# Editing a nanobody against FtsZ

The target was cell division protein FtsZ from Enterobacteriaceae.

Target sequence, possibly a single domain: MFRWPGDIGRHEDEMTNYGTTTLPRTSVVPGMLVKYQGRTYRASANVGKGLYLFTLFERLRTTNDEIEVYLNQHGKPATH

Starting nanobody, numbered sequentially along the chain: QVQLVESGGGMVQPGGSLRLSCAASGFTFSSYEMSWVRRAPGKGPEWVSDISPGGDRTYYADSVKGRFTISRDNAKNTLYLQMNSLKPEDTALYYCVKDTPPGKPSPLSWGQGTQVTVSS

Backbone model:
Amino acid sequence: MFRWPGDIGRHEDEMTNYGTTTLPRTSVVPGMLVKYQGRTYRASANVGKGLYLFTLFERLRTTNDEIEVYLNQHGKPATH
Amino acid sequence: QVQLVESGGGMVQPGGSLRLSCAASGFTFSSYEMSWVRRAPGKGPEWVSDISPGGDRTYYADSVKGRFTISRDNAKNTLYLQMNSLKPEDTALYYCVKDTPPGKPSPLSWGQGTQVTVSS
């Protein structure tokens, strides 16, 4: 069965929110959870033409210099 | 209407090779960047590779660099992915995708794709 790590229930209240921080785009690695325009994406490839972000239904590529990422319980970027 | 039809998947042992094809119609293929995206069981979509309209610039996810080669034949409206040194982690449905400008969400349509299964 194919499941997104962040697709559990599709409710923001089902994910523990420990806040966000802003990283340079060059610091984003695959698996990080990214907040973009009020929505949550999972980071994929980060290449010269930009950072790819995915949900089950959408693909987005951003060239923003700074990326907002969710934190885990230890204050480090959350991954899935 | 845009149509993208993937083929060439199959079952293969680790270390094996497969060549995927994507037949494109309904748009001016040579004017667009094209991508391969894959969906593994229990995981979200993962971008694999991208190729410029002219085929002169290629990009790869770190997980496939050195093993996969994207190419295109604009005269045949066809996108390719040569996959060598396949690993169990490459098991997924593979889709070709027409690229869009940055900063704009692009709907993913989960059609048939082509299944790649790598197991011993």

Every structure and every change in binding described here was computed, and none was measured.

## The binder's loops at target K49 and F57–R61

The first variant, D99→R/L108→N, was predicted to weaken binding greatly relative to the starting design. In the binder's CDR3, D99 had formed salt bridges with target K49, R59 and R61, while L108 had rested against target F54, F57, E58 and R59. The variant could not be placed reliably. Charge repulsion and the loss of a hydrophobic side chain were both plausible causes.

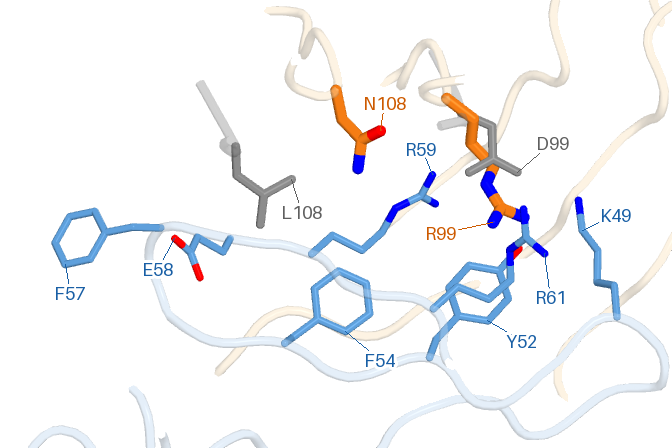
L108→N/D99→R overlaid on the earlier pose near target K49, F54, R59 and R61, with old side chains gray, new ones orange and target residues blue. The close-ups each come from a single predicted structure, whose polar contacts are dashed; a bond that most other predictions lack is treated as absent in the text.

Y59→R/D99→N/S106→I scored far below the starting design, still the current lead, and its binding mode was uncertain. Binder Y59 in CDR2 had leaned on target K49, and binder S106 had shared a backbone hydrogen bond with target R59. Adding a positive charge near that lysine while neutralizing D99 probably spoiled the charge match.

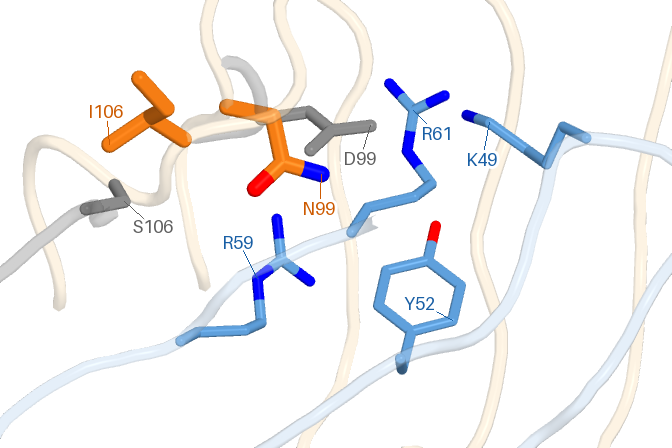
S106→I/D99→N overlaid on the earlier pose near target K49, R59 and R61.

E33→F/P102→N/P105→Q was computed to be strongly unfavorable, with no dependable pose. Phenylalanine could not replace the salt bridge from CDR1 residue E33 to target K49. In CDR3, P102 had touched target R61, and P105 target E58 and L60, so removing these rigid rings may also have loosened the loop.

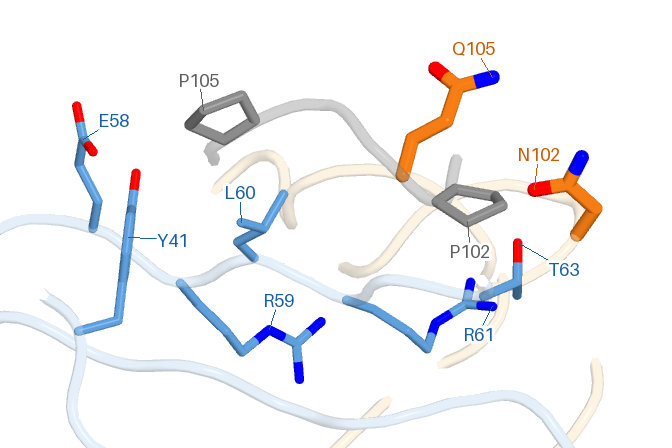
P105→Q/P102→N overlaid on the earlier pose near target E58, L60 and R61.

With D99→Y/P107→N, predicted binding fell sharply, and the new contacts could not be established. Binder P107 had only grazed target F57. Suspicion therefore fell on exchanging the salt-bridging aspartate for a bulky neutral ring, although the proline might have helped shape the loop.

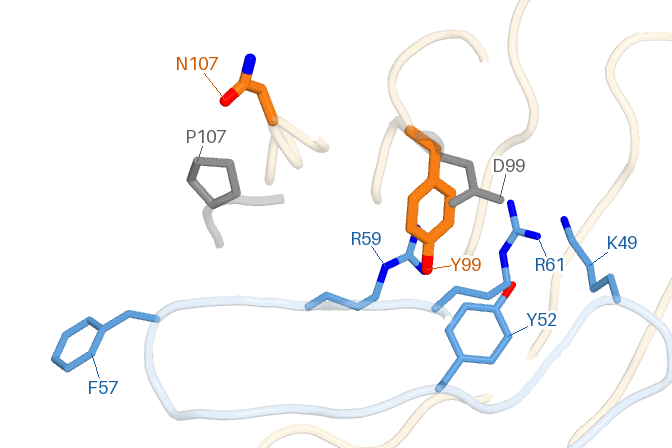
D99→Y/P107→N overlaid on the earlier pose near target K49, F57, R59 and R61.

D50→N/P101→S/S106→G scored below the current lead and gave no trustworthy complex. D50 in CDR2 had made a salt bridge with target K49 and a hydrogen bond with target Y52, and asparagine lacks the charge for the former. Binder P101 had scarcely met target R61, but losing a proline and gaining a glycine could have made CDR3 more flexible.

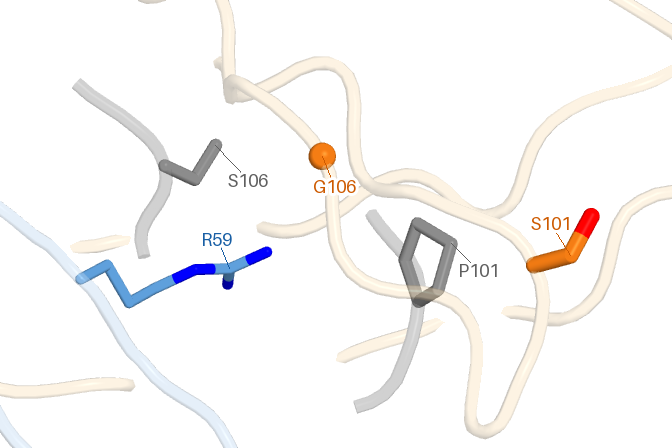
S106→G/P101→S overlaid on the earlier pose near target R59.

D99→Y/P105→V/L108→M was predicted to weaken binding severely, leaving the pose unresolved. The edits at binder positions 105 and 108 kept nonpolar side chains where the originals had met target L60 and F54, respectively. Losing the charge of D99 seemed the likelier cause, though it was not tested alone.

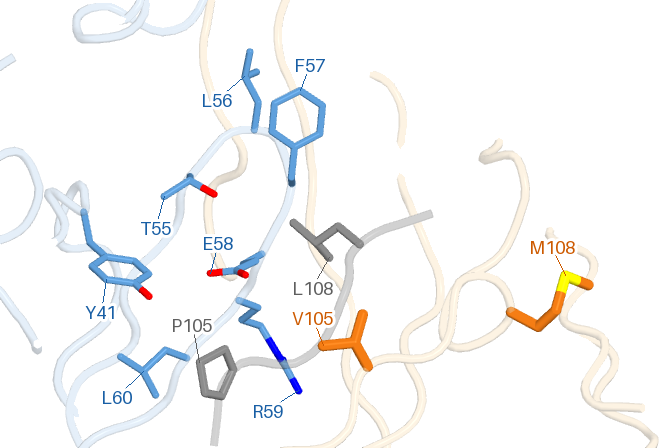
L108→M/P105→V overlaid on the earlier pose near target F57, E58, R59 and L60.

E33→V/G103→Y scored far below the current lead and had no reliable placement. Valine removed an acidic partner of target K49. Binder G103 had been hydrogen-bonded to target R61 backbone to backbone, and a large aromatic side chain may have disturbed that pairing.

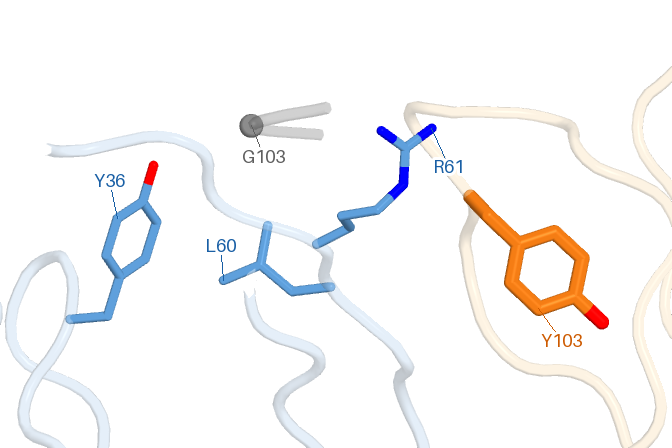
G103→Y overlaid on the earlier pose near target Y36, L60 and R61.

E33→D/S106→A was predicted to strengthen binding and became the current lead. The shorter D33 kept the salt bridge to target K49, and A106 kept the backbone hydrogen bond to target R59, which needs no serine hydroxyl. These preserved contacts suggested why the edits were tolerated, but did not explain the gain.

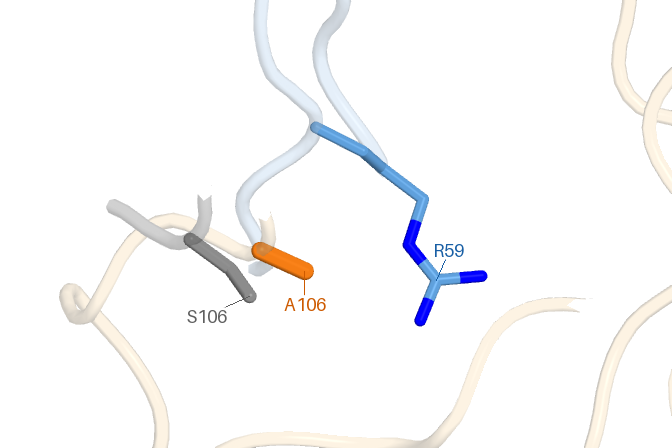
S106→A beside target R59.

D33→Q/D99→V was computed to be highly unfavorable, and no credible pose emerged. In the current lead, both aspartates had paired with target K49, and D99 also with target R61. Neither replacement is charged, so the binder presumably lost much of its attraction to this basic patch.

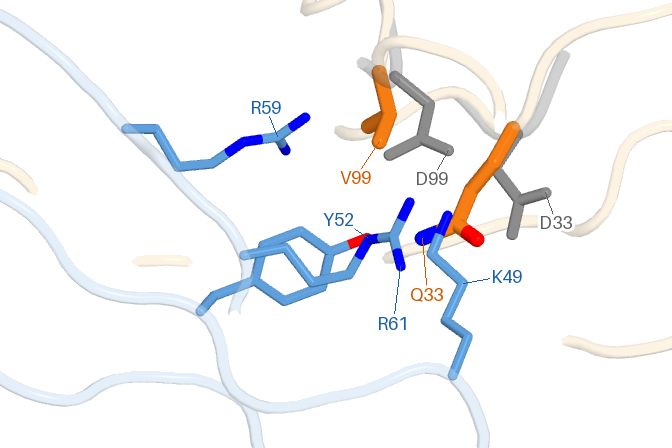
D99→V/D33→Q overlaid on the earlier pose near target K49, R59 and R61.

## CDR3 along target E58–T63, and CDR2 beside V47–K49

P102→T/G103→E scored below the current lead. Binder P102 had lain against target R61 and T63, next to the backbone bond between binder G103 and target R61. The new geometry was too uncertain to interpret. Losing the proline's packing or rigidity was one possible cause, but the two effects could not be separated.

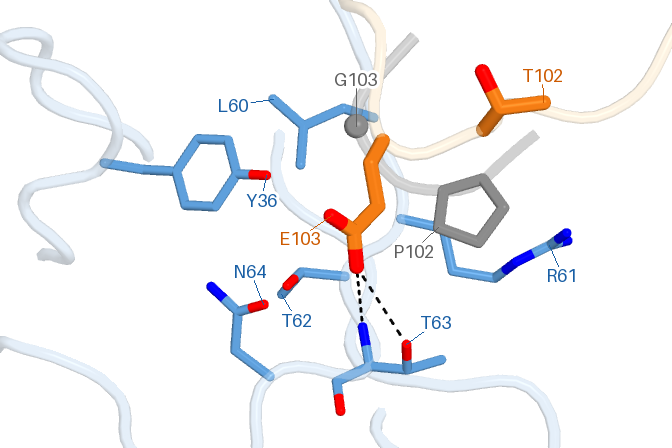
G103→E/P102→T near target Y36, R61, T62 and T63.

K104→R/P105→V was computed to be favorable, and both edits were carried forward. Binder R104, like the lysine before it, only brushed target R59 and L60. P105 had contacted just target E58 in the preceding lead, whereas V105 also reached target L60, a plausible hydrophobic gain. Contacts around target R59 shifted too: it gained a backbone hydrogen bond from binder K98 and packing from A106, and lost its hydrogen bond with binder S35.

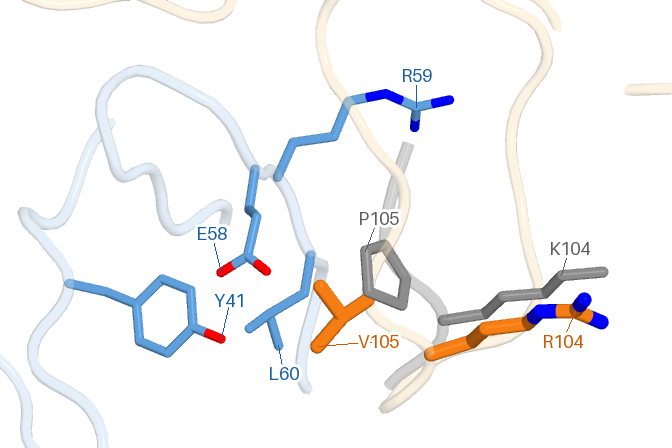
P105→V/K104→R near target E58, R59 and L60.

Y59→E/G103→E/L108→I scored above the current lead and replaced it. Binder E59 retained the tyrosine's packing against target V47, G48 and K49, and added hydrogen bonds to the backbone of the latter two. Binder I108 made the same contacts as leucine.

Binder E103 kept the backbone bond to target R61, lay against target T62, and formed hydrogen bonds with target Y36, T62 and T63. Carboxylates are good acceptors for hydroxyl and backbone NH groups, so the two glutamates may have accounted for the gain. G103→E had scored lower alongside P102→T, suggesting that its companion edits mattered.

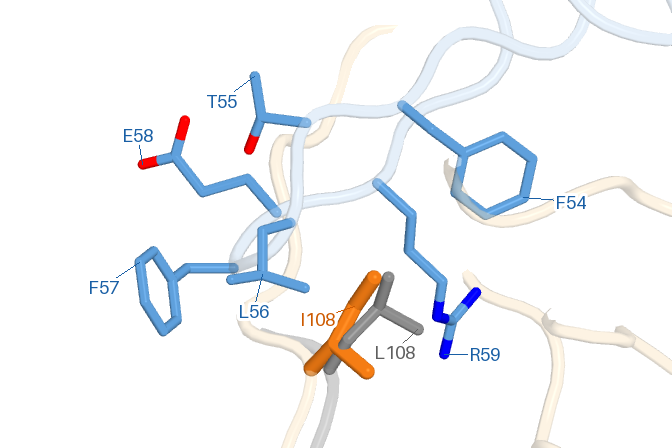
L108→I near target F54, F57, E58 and R59.

## The charged and polar contacts at target K49, R61 and T63

D99→Q/P102→S was predicted to weaken binding greatly, with no well-defined complex. Glutamine can form hydrogen bonds but could not reproduce the salt bridges from D99 to target K49 and R61. Serine also removed the proline ring that had rested on that arginine, so either loss could have contributed.

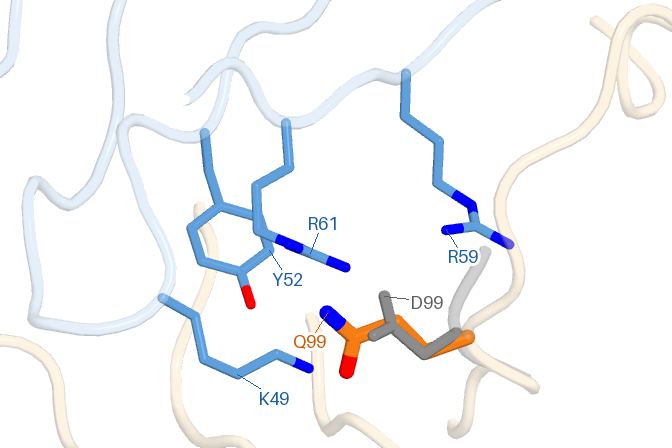
D99→Q overlaid on the earlier pose near target K49, R59 and R61.

D50→W/E103→T scored far below the current lead, and its placement was unreliable. Tryptophan put neutral bulk where D50 had engaged target K49 and Y52. Threonine was perhaps too short to maintain the hydrogen bonds from E103 to target Y36, T62 and T63.

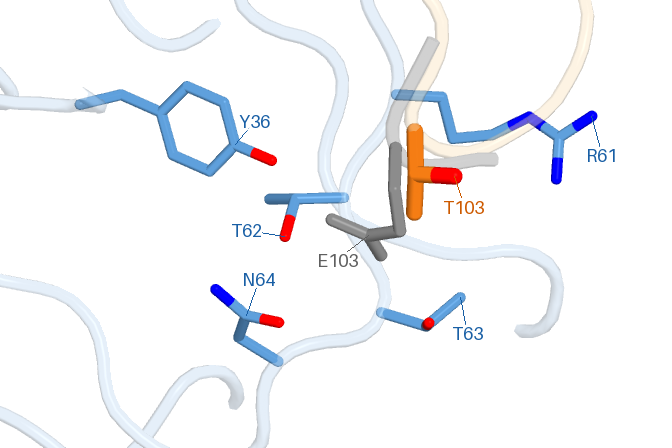
E103→T near target Y36, R61, T62 and T63.

## Packing around target F54, R59 and V47

A106→T/I108→L left predicted binding about the same and was not adopted. Binder T106 kept the backbone bond to target R59 and added packing against it. Leucine met target F54, F57, E58 and R59 just as isoleucine had, suggesting that either isomer suited this partly aromatic surface.

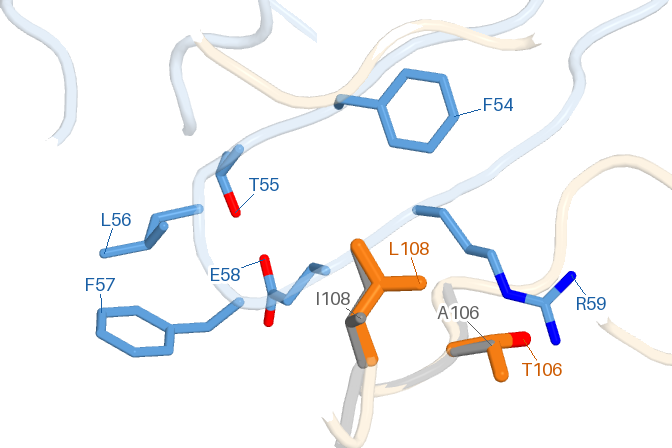
I108→L/A106→T near target F54, F57, E58 and R59.

E59→W/A106→W scored about level with the current lead, which was retained. Binder W59 lay against target V47 and K49 but lost the glutamate's hydrogen bonds and its contact with target G48. Binder W106 preserved the backbone bond to target R59 and added packing there. The changes may have offset each other, or both may have mattered little.

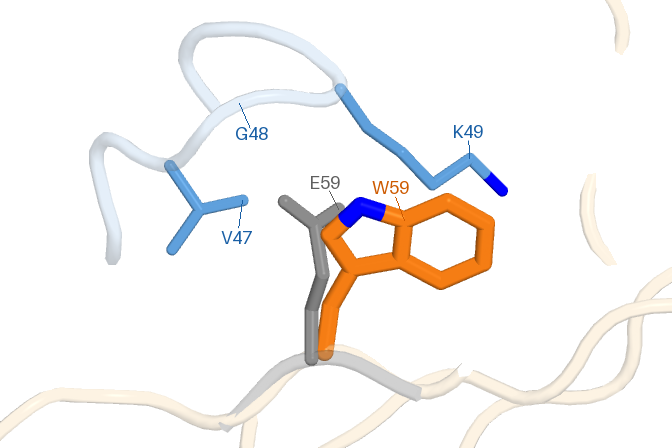
E59→W beside target V47, G48 and K49.

## The interface as a whole

The best design carried E33→D/Y59→E/G103→E/K104→R/P105→V/S106→A/L108→I. It was predicted to bind far more strongly than the start, with moderate confidence in the modelled interface.

Its sequence: QVQLVESGGGMVQPGGSLRLSCAASGFTFSSYDMSWVRRAPGKGPEWVSDISPGGDRTEYADSVKGRFTISRDNAKNTLYLQMNSLKPEDTALYYCVKDTPPERVAPISWGQGTQVTVSS

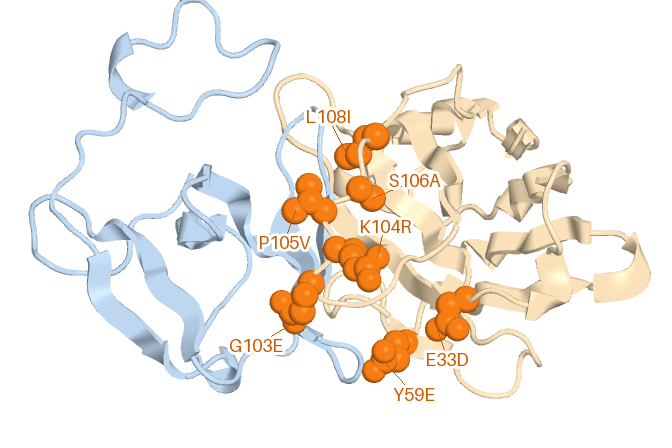
The whole final complex, with the target pale blue, the binder pale orange and side chains that differ from the start as orange spheres.

The predictions favored acidic side chains at binder positions 33, 50 and 99, facing target K49 and, for D99, R61. Every variant that gave up one of these charges scored lower, although each also carried other edits. Glutamates at binder 59 and 103 added hydrogen bonds in a favorable combination, while tryptophan at 59 was tolerated alongside W106.

Along CDR3, the favored design paired the backbone of binder 103, 106 and 108 with target R61, R59 and F57. It kept proline at 102 and had valine at 105, while 108 accepted isoleucine or leucine and 106 accommodated both small and large side chains. The unedited framework residues V37, P45 and W47 supplied further hydrophobic contact around target F54. Overall, the predictions favored preserving this pairing and packing, treating P102 with caution, and above all avoiding neutral or positive replacements for the acids at binder 33, 50 and 99.